# Side-chain substitutions in a nanobody directed at a DUF4399 protein

The starting design was a 121-residue nanobody (VHH), modelled against a DUF4399 domain-containing protein from Nitriliruptor sp. All structures here were computed, and the effects on binding, however plausible, are likewise only predictions. Residues are numbered sequentially along each chain, without an antibody numbering scheme.

Target sequence: MADMDHTDAEDYSIEDQPDDAAARFVSPSDGETVTSPFTVELAADGVELAPVGAPVAGEAHLHVMADIGCYETGELIPGPSDEDEAEGRFHLGDGSDSREIDLEPGTYELCVQLADGIHTAYGDTETITVTVE

Starting design: QVQLVESGGGSVQAGGSLRLSCAASGYILNADFIAWFRQAPGKGDERVAVIMLDGRRTNYADSVKGRFTISQDNAKNTVYLQMNSLKPEDTALYYCASLTIEDYELLVDNWGQGTQVTVSS

In silico complex, binder last:
């Protein structure tokens, strides 16, 4: 049994999230050339996607980082701020698994990562390289 | 306009306890969460505890879990951080902030000024 409703427990921590949680890219493929804006299509394994909000074990949302790498487990992913995208952080805070990304021409390492409802980073990540023209 | 004021900081020996308060001087009608952060010398900000304003859910940083407890008193419009088994590495400026979810983004509406906690060996 995985009890996803933690309203009966007063304490939640990131350790309550599934051990096998992971984020990955569906598209673009590693090494792909794209034109901006482009759509990333992502997937979450071991968790359900849900919007930003009160943390629920087994629920997460997705973040993509460009050229800054992913965060360590337990760190707060910064934001929101008007500078997030300029600093390379792209949020899928509504619980969606795809979004447009707008980047200047160049080569980027994109890293996808799960976060709980209050932006605490966790889970296995994936990094791909894309070239924007 | 909401103003958050922290109190309860001070100096204590390792193993001791302190209780911090975060008092709101106005209505926090739009906030969903109150969080305690700390900033130690030469380090970035660390979010140590969060409480939903419905009072039912809390979250703690691994570094403080089991030692710190966040709670609220709605009658006094105040959130507390009980800090037990304090260690020298807990030395920091502690401050609170109110947070709101808006358009699927987690926003900080208000920051407190901070209260210093110093833990000596």
């Amino acid at each position: 049994m995985a009890d996803m409703d933690h309203t009966d427990a007063e304490d939640y921590s990131i350790e309550d999230q599934p051990d096998d949680a992971a984020a990955r890219f569906v598209s673009p493929s590693d090494g792909e050339t794209v034109t901006s804006p482009f759509t990333v299509e992502l997937a979450a394994d071991g968790v359900e996607l849900a919007p930003v909000g009160a943390p629920v074990a087994g629920e997460a949302h997705l973040h993509v980082m460009a050229d800054i790498g992913c965060y360590e487990t337990g760190e707060l992913i910064p934001g929101p701020s008007d500078e997030d995208e300029a600093e390379g952080r792209f949020h899928l805070g509504d619980g969606s698994d795809s979004r447009e990304i707008d980047l200047e021409p160049g080569t980027y390492e994109l890293c996808v990562q799960l976060a709980d409802g209050i932006h605490t980073a966790y889970g296995d990540t994936e990094t791909i390289t894309v070239t924007v023209e | 306009q909401v103003q958050l004021v922290e109190s309860g900081g001070g100096s204590v020996q390792a193993g001791g306890s302190l209780r911090l308060s975060c008092a709101a001087s106005g209505y926090i009608l739009n906030a969903d969460f109150i969080a305690w952060f700390r900033q130690a010398p030469g380090k970035g900000d660390e979010r140590v505890a969060v409480i939903m304003l419905d009072g039912r859910r809390t979250n703690y940083a691994d570094s403080v879990k089991g030692r710190f407890t966040i709670s609220q008193d709605n009658a006094k419009n105040t959130v507390y951080l009980q800090m037990n088994s304090l260690k020298p590495e807990d030395t920091a400026l502690y401050y609170c902030a109110s947070l709101t979810i808006e358009d699927y983004e987690l926003l900080v509406d208000n920051w407190g000024q901070g209260t210093q906690v110093t833990v000596s060996s």

The binder's CDR2 lay along a short target strand, with Thr58 forming backbone hydrogen bonds to the target's Glu10 and Tyr12. Its Phe33, Arg47, Val50, Asn59 and Leu106 gathered around Ile118, in a target loop, while CDR3 also reached the target loops bearing Pro51 to Gly53, Pro80, Gly93 and Asp94. In the framework, Lys65 formed a salt bridge with the target's Glu15, and Asp62 brought a like charge close to it. Each variant was built on and compared with the baseline, the best design up to that point.

## 1. F33V and E105G

F33V in CDR1 and E105G in CDR3 rendered the binder less sticky toward the target in the prediction. Phe33 had rested against the target's Ala54 and Ile118, and Glu105 against its Pro80. Both substitutions removed side-chain bulk, but the variant could not be placed reliably, so neither could be singled out.

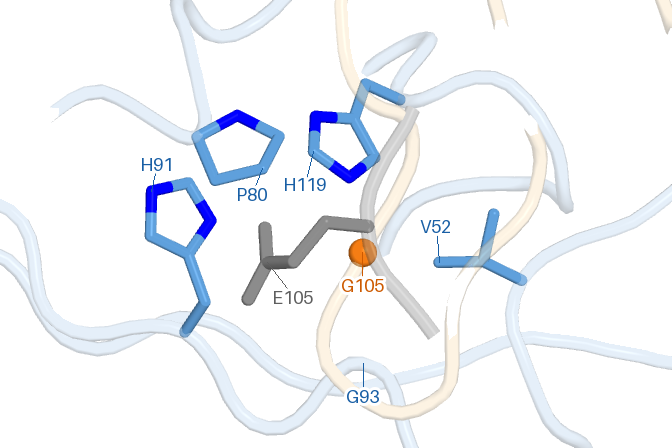
E105G beside the target's Pro80 and His91, with the old side chain in gray, the new one in orange and target residues in blue. These views use one predicted model apiece and draw its polar contacts as dashes; only those that persist from model to model count as bonds in the text.

## 2. N59V

With N59V in CDR2, the binder was predicted to bind far better. Asn59 had touched the target's Tyr12 and Ile118; valine kept both and added Pro55, which the binder's Arg57 now also met. These largely nonpolar surroundings probably suited valine better than an amide, outweighing a hydrogen bond lost between the binder's Thr58 and the target's Glu10 backbone. This variant became the baseline.

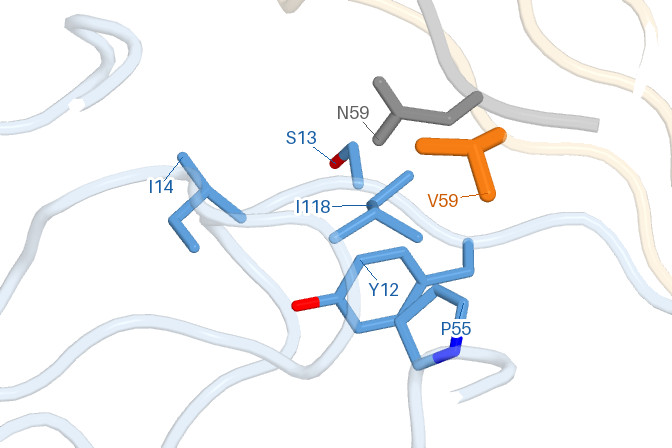
N59V among the target's Tyr12, Pro55 and Ile118.

## 3. Y104R

Benchmarked against the baseline, the CDR3 variant Y104R ranked far lower for predicted binding. Tyr104 had covered the target's Pro51, Gly93 and Asp94, whereas arginine missed Gly93 and formed no salt bridge with Asp94. The binder's Arg47 and Tyr60 also lost contacts with the target's Leu76 and Tyr12, respectively. A flexible, charged chain may have fitted this loop surface poorly.

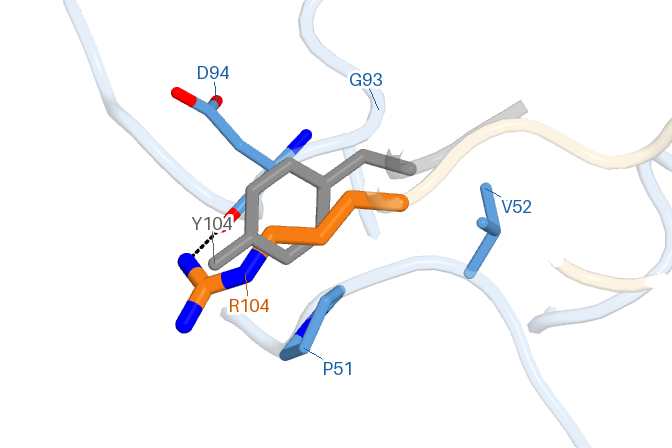
Y104R beside the target's Pro51, Gly93 and Asp94.

## 4. M52E

The predicted binding outlook for M52E in CDR2 was neutral. Met52 had leaned on the target's Ala54, which glutamate only grazed, suggesting that this contact contributed little. The baseline was unchanged.

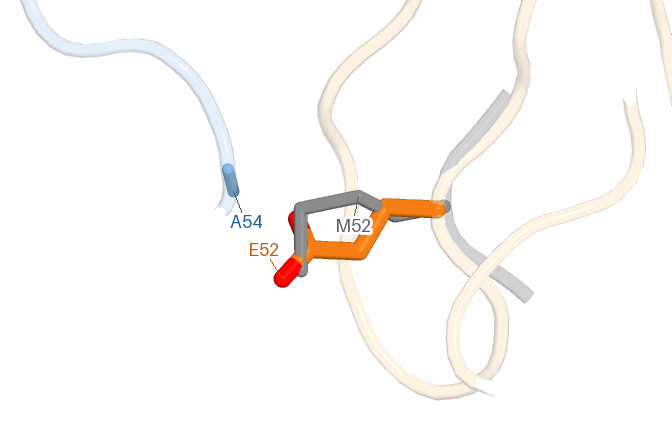
M52E near the target's Ala54.

## 5. R57K and V59N

R57K and V59N, both in CDR2, left the modelled binder far less sticky. Arg57 had formed a salt bridge with the target's Glu10, lain against Tyr12 and Pro55, and hydrogen-bonded to the Pro55 backbone; lysine kept the charge but only brushed Pro55. Asn59 exchanged its own Pro55 contact for a hydrogen bond to the Tyr12 backbone, while the binder's Tyr60 lost its bond there. Reversing N59V plausibly explained much of the decline, leaving the share of R57K unknown.

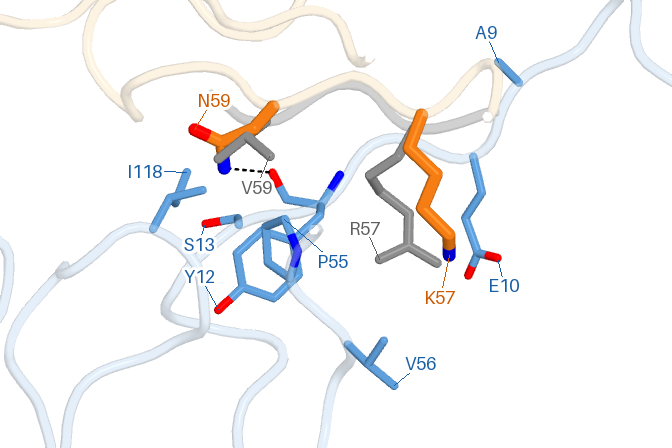
R57K and V59N beside the target's Glu10, Tyr12, Pro55 and Ile118.

## 6. F33D and R56I

When F33D in CDR1 was combined with R56I in CDR2, predicted binding worsened. Ile56 preserved the backbone hydrogen bond to the target's Glu10, but Asp33 abandoned the target's Ala54 and Ile118. The binder's Val50 and Arg57 lost hold of the target's Ile118 and Pro55, respectively, although its Met52 gained Pro55. Replacing an aromatic ring with a charge beside a nonpolar patch seemed the likelier cause, but was not tested alone.

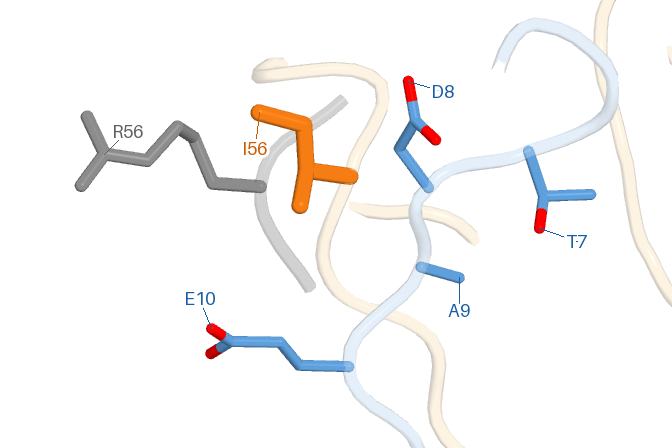
R56I near the target's Asp8, Ala9 and Glu10.

## 7. L106V and L107Y

The CDR3 variant carrying L106V and L107Y ranked above the baseline for predicted binding. Val106 retained leucine's contact with the target's Ile118 and added His119, while Tyr107, like the leucine before it, met the target's Pro80. A compact valine may have fitted the loop more closely, and aromatic rings often stack well on proline, but the contributions were not separated. Both substitutions were carried forward.

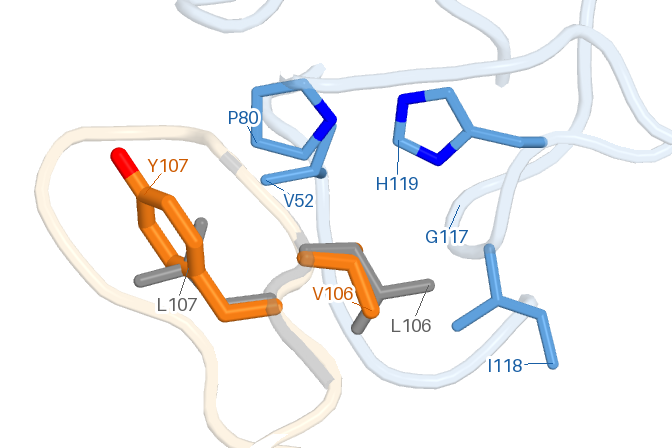
L106V and L107Y beside the target's Pro80, Ile118 and His119.

## 8. R57K and V59N

On the updated baseline, R57K with V59N had a strongly negative predicted outlook. Arg57 had held the target's Glu10 and Pro55 through polar interactions, and Val59 had sat among its Tyr12, Pro55 and Ile118. No dependable binding geometry emerged for the variant, so the CDR3 changes apparently could not compensate for this CDR2 pair.

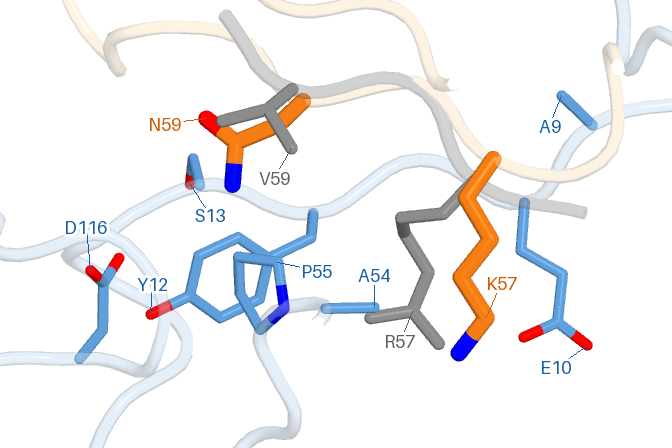
R57K and V59N near the target's Glu10, Tyr12 and Pro55.

## 9. V59N and E105W

V59N in CDR2 and E105W in CDR3 made the binder much less sticky in the computation. The pair removed the nonpolar valine and a glutamate that touched the target's Pro80 and now hydrogen-bonded to His91, on a target strand. Tryptophan could not accept such a bond, but the variant's placement was uncertain and the reversion alone might have sufficed.

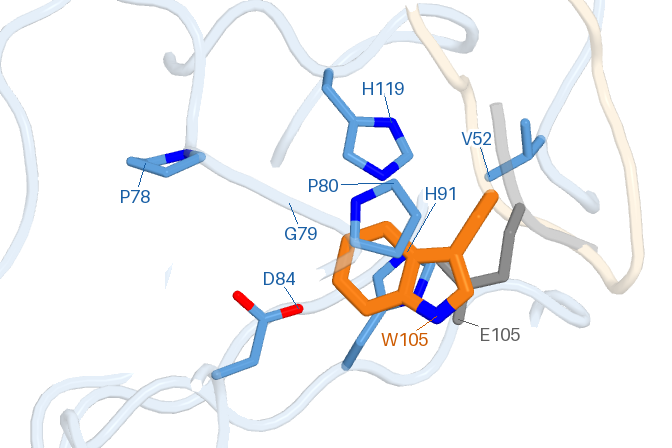
E105W near the target's Pro80, His91 and His119.

## 10. Y104V

With Y104V in CDR3, the binder was expected to bind worse. Valine still touched the target's Gly93 and Asp94 but fell short of Pro51, and the binder's Val106 lost the target's His119. The reduced coverage may have outweighed a hydrogen bond regained between the binder's Thr58 and the target's Glu10 backbone.

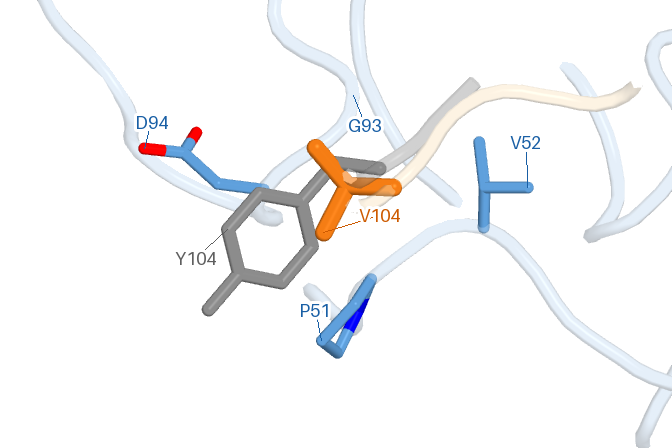
Y104V beside the target's Pro51, Gly93 and Asp94.

## 11. V50I and Y107F

Against the baseline, V50I in CDR2 with Y107F in CDR3 ranked lower for predicted binding. One added a methylene group and the other removed a hydroxyl, yet the positions still met the target's Ile118 and Pro80, respectively. The contacts did not explain the decline.

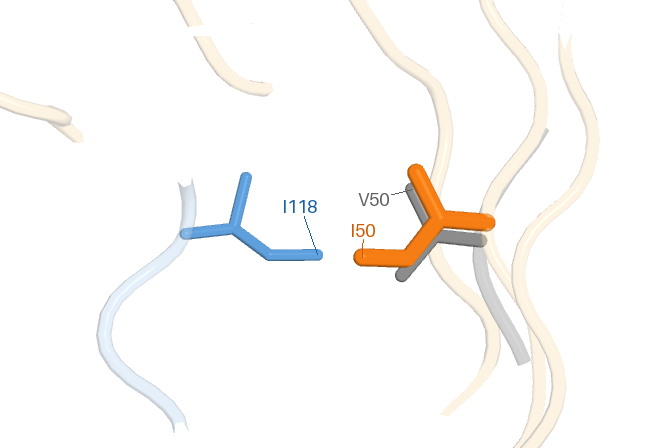
V50I beside the target's Ile118.

## 12. V50E

The predicted outlook for V50E in CDR2 was strongly negative. Valine had pressed against the target's Ile118, whereas glutamate scarcely reached it. The variant probably paid both for the lost hydrophobic contact and for a carboxylate placed in nonpolar surroundings.

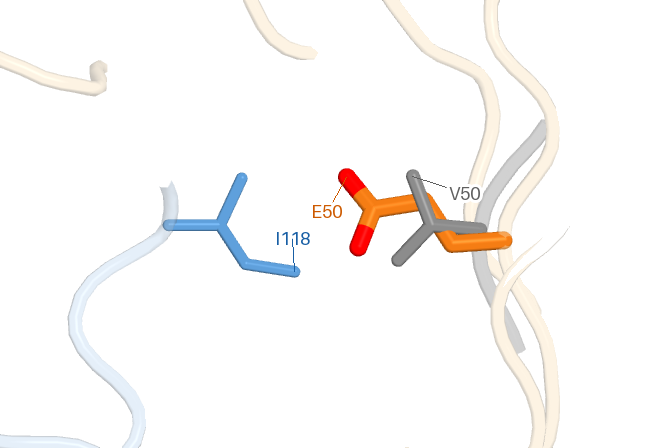
V50E beside the target's Ile118.

## 13. V59W and I101D

V59W in CDR2 and I101D in CDR3 sharply reduced the binder's predicted stickiness. Val59 had fitted among the target's Tyr12, Pro55 and Ile118, and Ile101 had lain over its Val52 and Gly53. Tryptophan may have been too large, or aspartate too polar; with no trustworthy model of the complex, both remained conjecture.

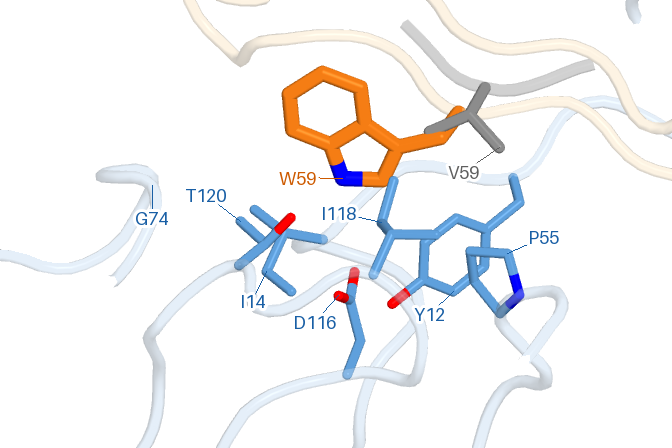
V59W among the target's Tyr12, Ile14, Pro55 and Ile118.

## 14. L53T

With L53T in CDR2, the binder was predicted to bind about equally well. Neither leucine nor threonine made lasting contact with the target, consistent with a position outside the interface. The baseline was retained.

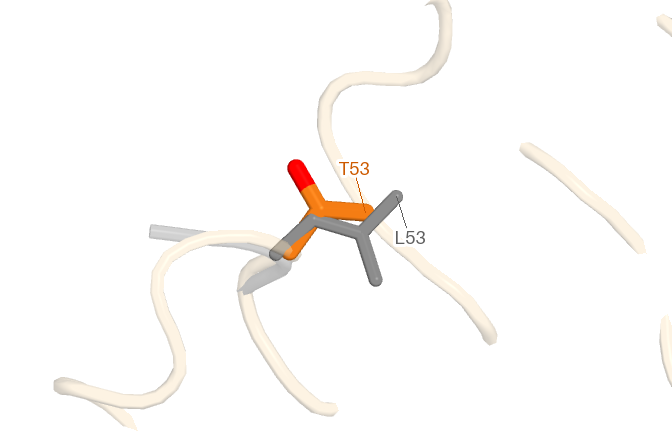
L53T, with no target residue close enough to be drawn.

## 15. M52E and L99M

The variant combining M52E in CDR2 with L99M in CDR3 outranked the baseline for predicted binding. Glu52 again only grazed the target's Ala54, but the longer, flexible Met99 reached its Ile118, which leucine had not steadily touched. The binder's Arg56 also gained contact with the target's Glu10, and Arg57 with its Tyr12 and Ala54. Since M52E alone had been neutral on an earlier baseline, L99M was the likelier contributor. Both were carried forward.

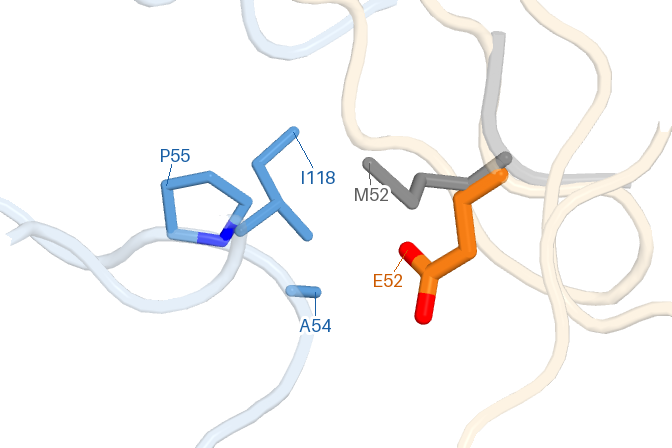
M52E near the target's Ala54, Pro55 and Ile118.

## 16. T58H and Y104N

T58H in CDR2 with Y104N in CDR3 had a neutral predicted outlook. His58 kept the backbone hydrogen bonds to the target's Glu10 and Tyr12, trading a bond to Asp11 for contact with Ala9. Asn104 kept the target's Gly93 and Asp94 but lost Pro51, and the binder's Arg57 lost its bond to the Glu10 backbone. Either both substitutions were tolerated or their effects cancelled, and the baseline stood.

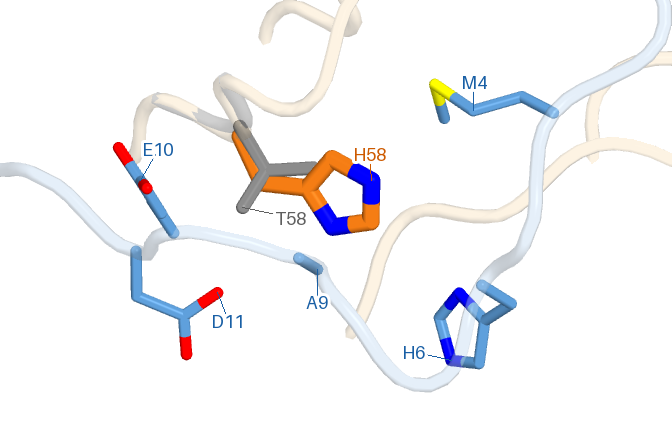
T58H beside the target's Ala9, Glu10 and Asp11.

## 17. F33Y and V106Q

F33Y in CDR1 and V106Q in CDR3 rendered the modelled binder far less sticky. Tyr33 gained a hydrogen bond to the target's Ala54 backbone but lost Ile118. Val106 had by now touched the target's Val52, Ile118 and His119, of which glutamine kept only Ile118. The binder's Arg56 and Arg57 also lost contacts along the target strand. Added polarity around Ile118 was a plausible cause, although neither substitution was isolated.

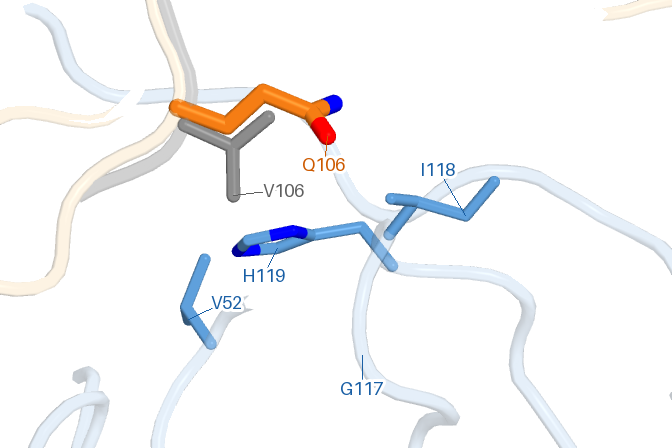
V106Q beside the target's Val52, Ile118 and His119.

## 18. I101W and E105F

When I101W and E105F were made in CDR3, predicted binding became far worse. Ile101 had covered the target's Val52 and Gly53, whereas tryptophan only skimmed Val52. Phe105 touched the target's Pro80 and His91 but lacked glutamate's hydrogen bond to the latter. The binder's Arg56 and Arg57 lost backbone bonds to the target's Glu10, suggesting that the added bulk had shifted the whole binder.

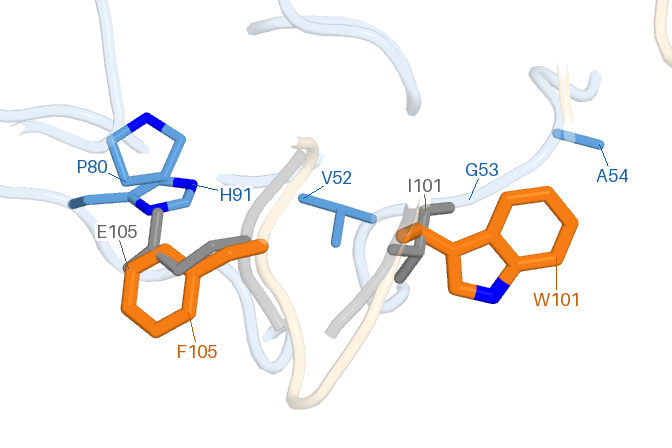
I101W and E105F near the target's Val52, Gly53, Pro80 and His91.

## The resulting design and the target's preferences

The best design was variant 15, carrying M52E, N59V, L99M, L106V and L107Y. Its predicted binding was far better than that of the starting design, and its interface was modelled with confidence.

Final design: QVQLVESGGGSVQAGGSLRLSCAASGYILNADFIAWFRQAPGKGDERVAVIELDGRRTVYADSVKGRFTISQDNAKNTVYLQMNSLKPEDTALYYCASMTIEDYEVYVDNWGQGTQVTVSS

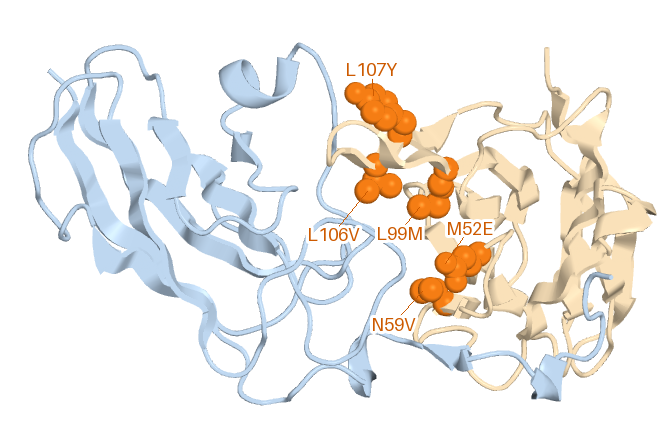
The whole final complex, with the target in pale blue, the binder in pale orange and side chains differing from the start as orange spheres.

The predictions favored a hydrophobic collar around the target's Ile118. The clearest evidence was for valine at binder positions 59 and 50, supported less directly by Phe33, Met99 and Val106. Beside this collar, binder residues 56 to 60 followed the target's Glu10 to Tyr12 strand, largely through backbone hydrogen bonds, with Arg57 adding side-chain contacts. The framework residues Arg47 and Lys65 kept their polar interactions with the target but were never varied.

In CDR3, the favored design placed Ile101 over the target's Val52 and Gly53, Glu105 beside its His91 and Tyr107 against its Pro80, although these positions were changed only in pairs. Tyrosine at binder position 104 was preferred to arginine or valine, while asparagine remained a possibility. Binder positions 52 and 53 tolerated the polar residues tried.

The predictions argued against charged or polar replacements in the collar, above all Glu50 and Asn59, and against Arg104. More tentatively, they disfavored large aromatic side chains at binder positions 59, 101 and 105.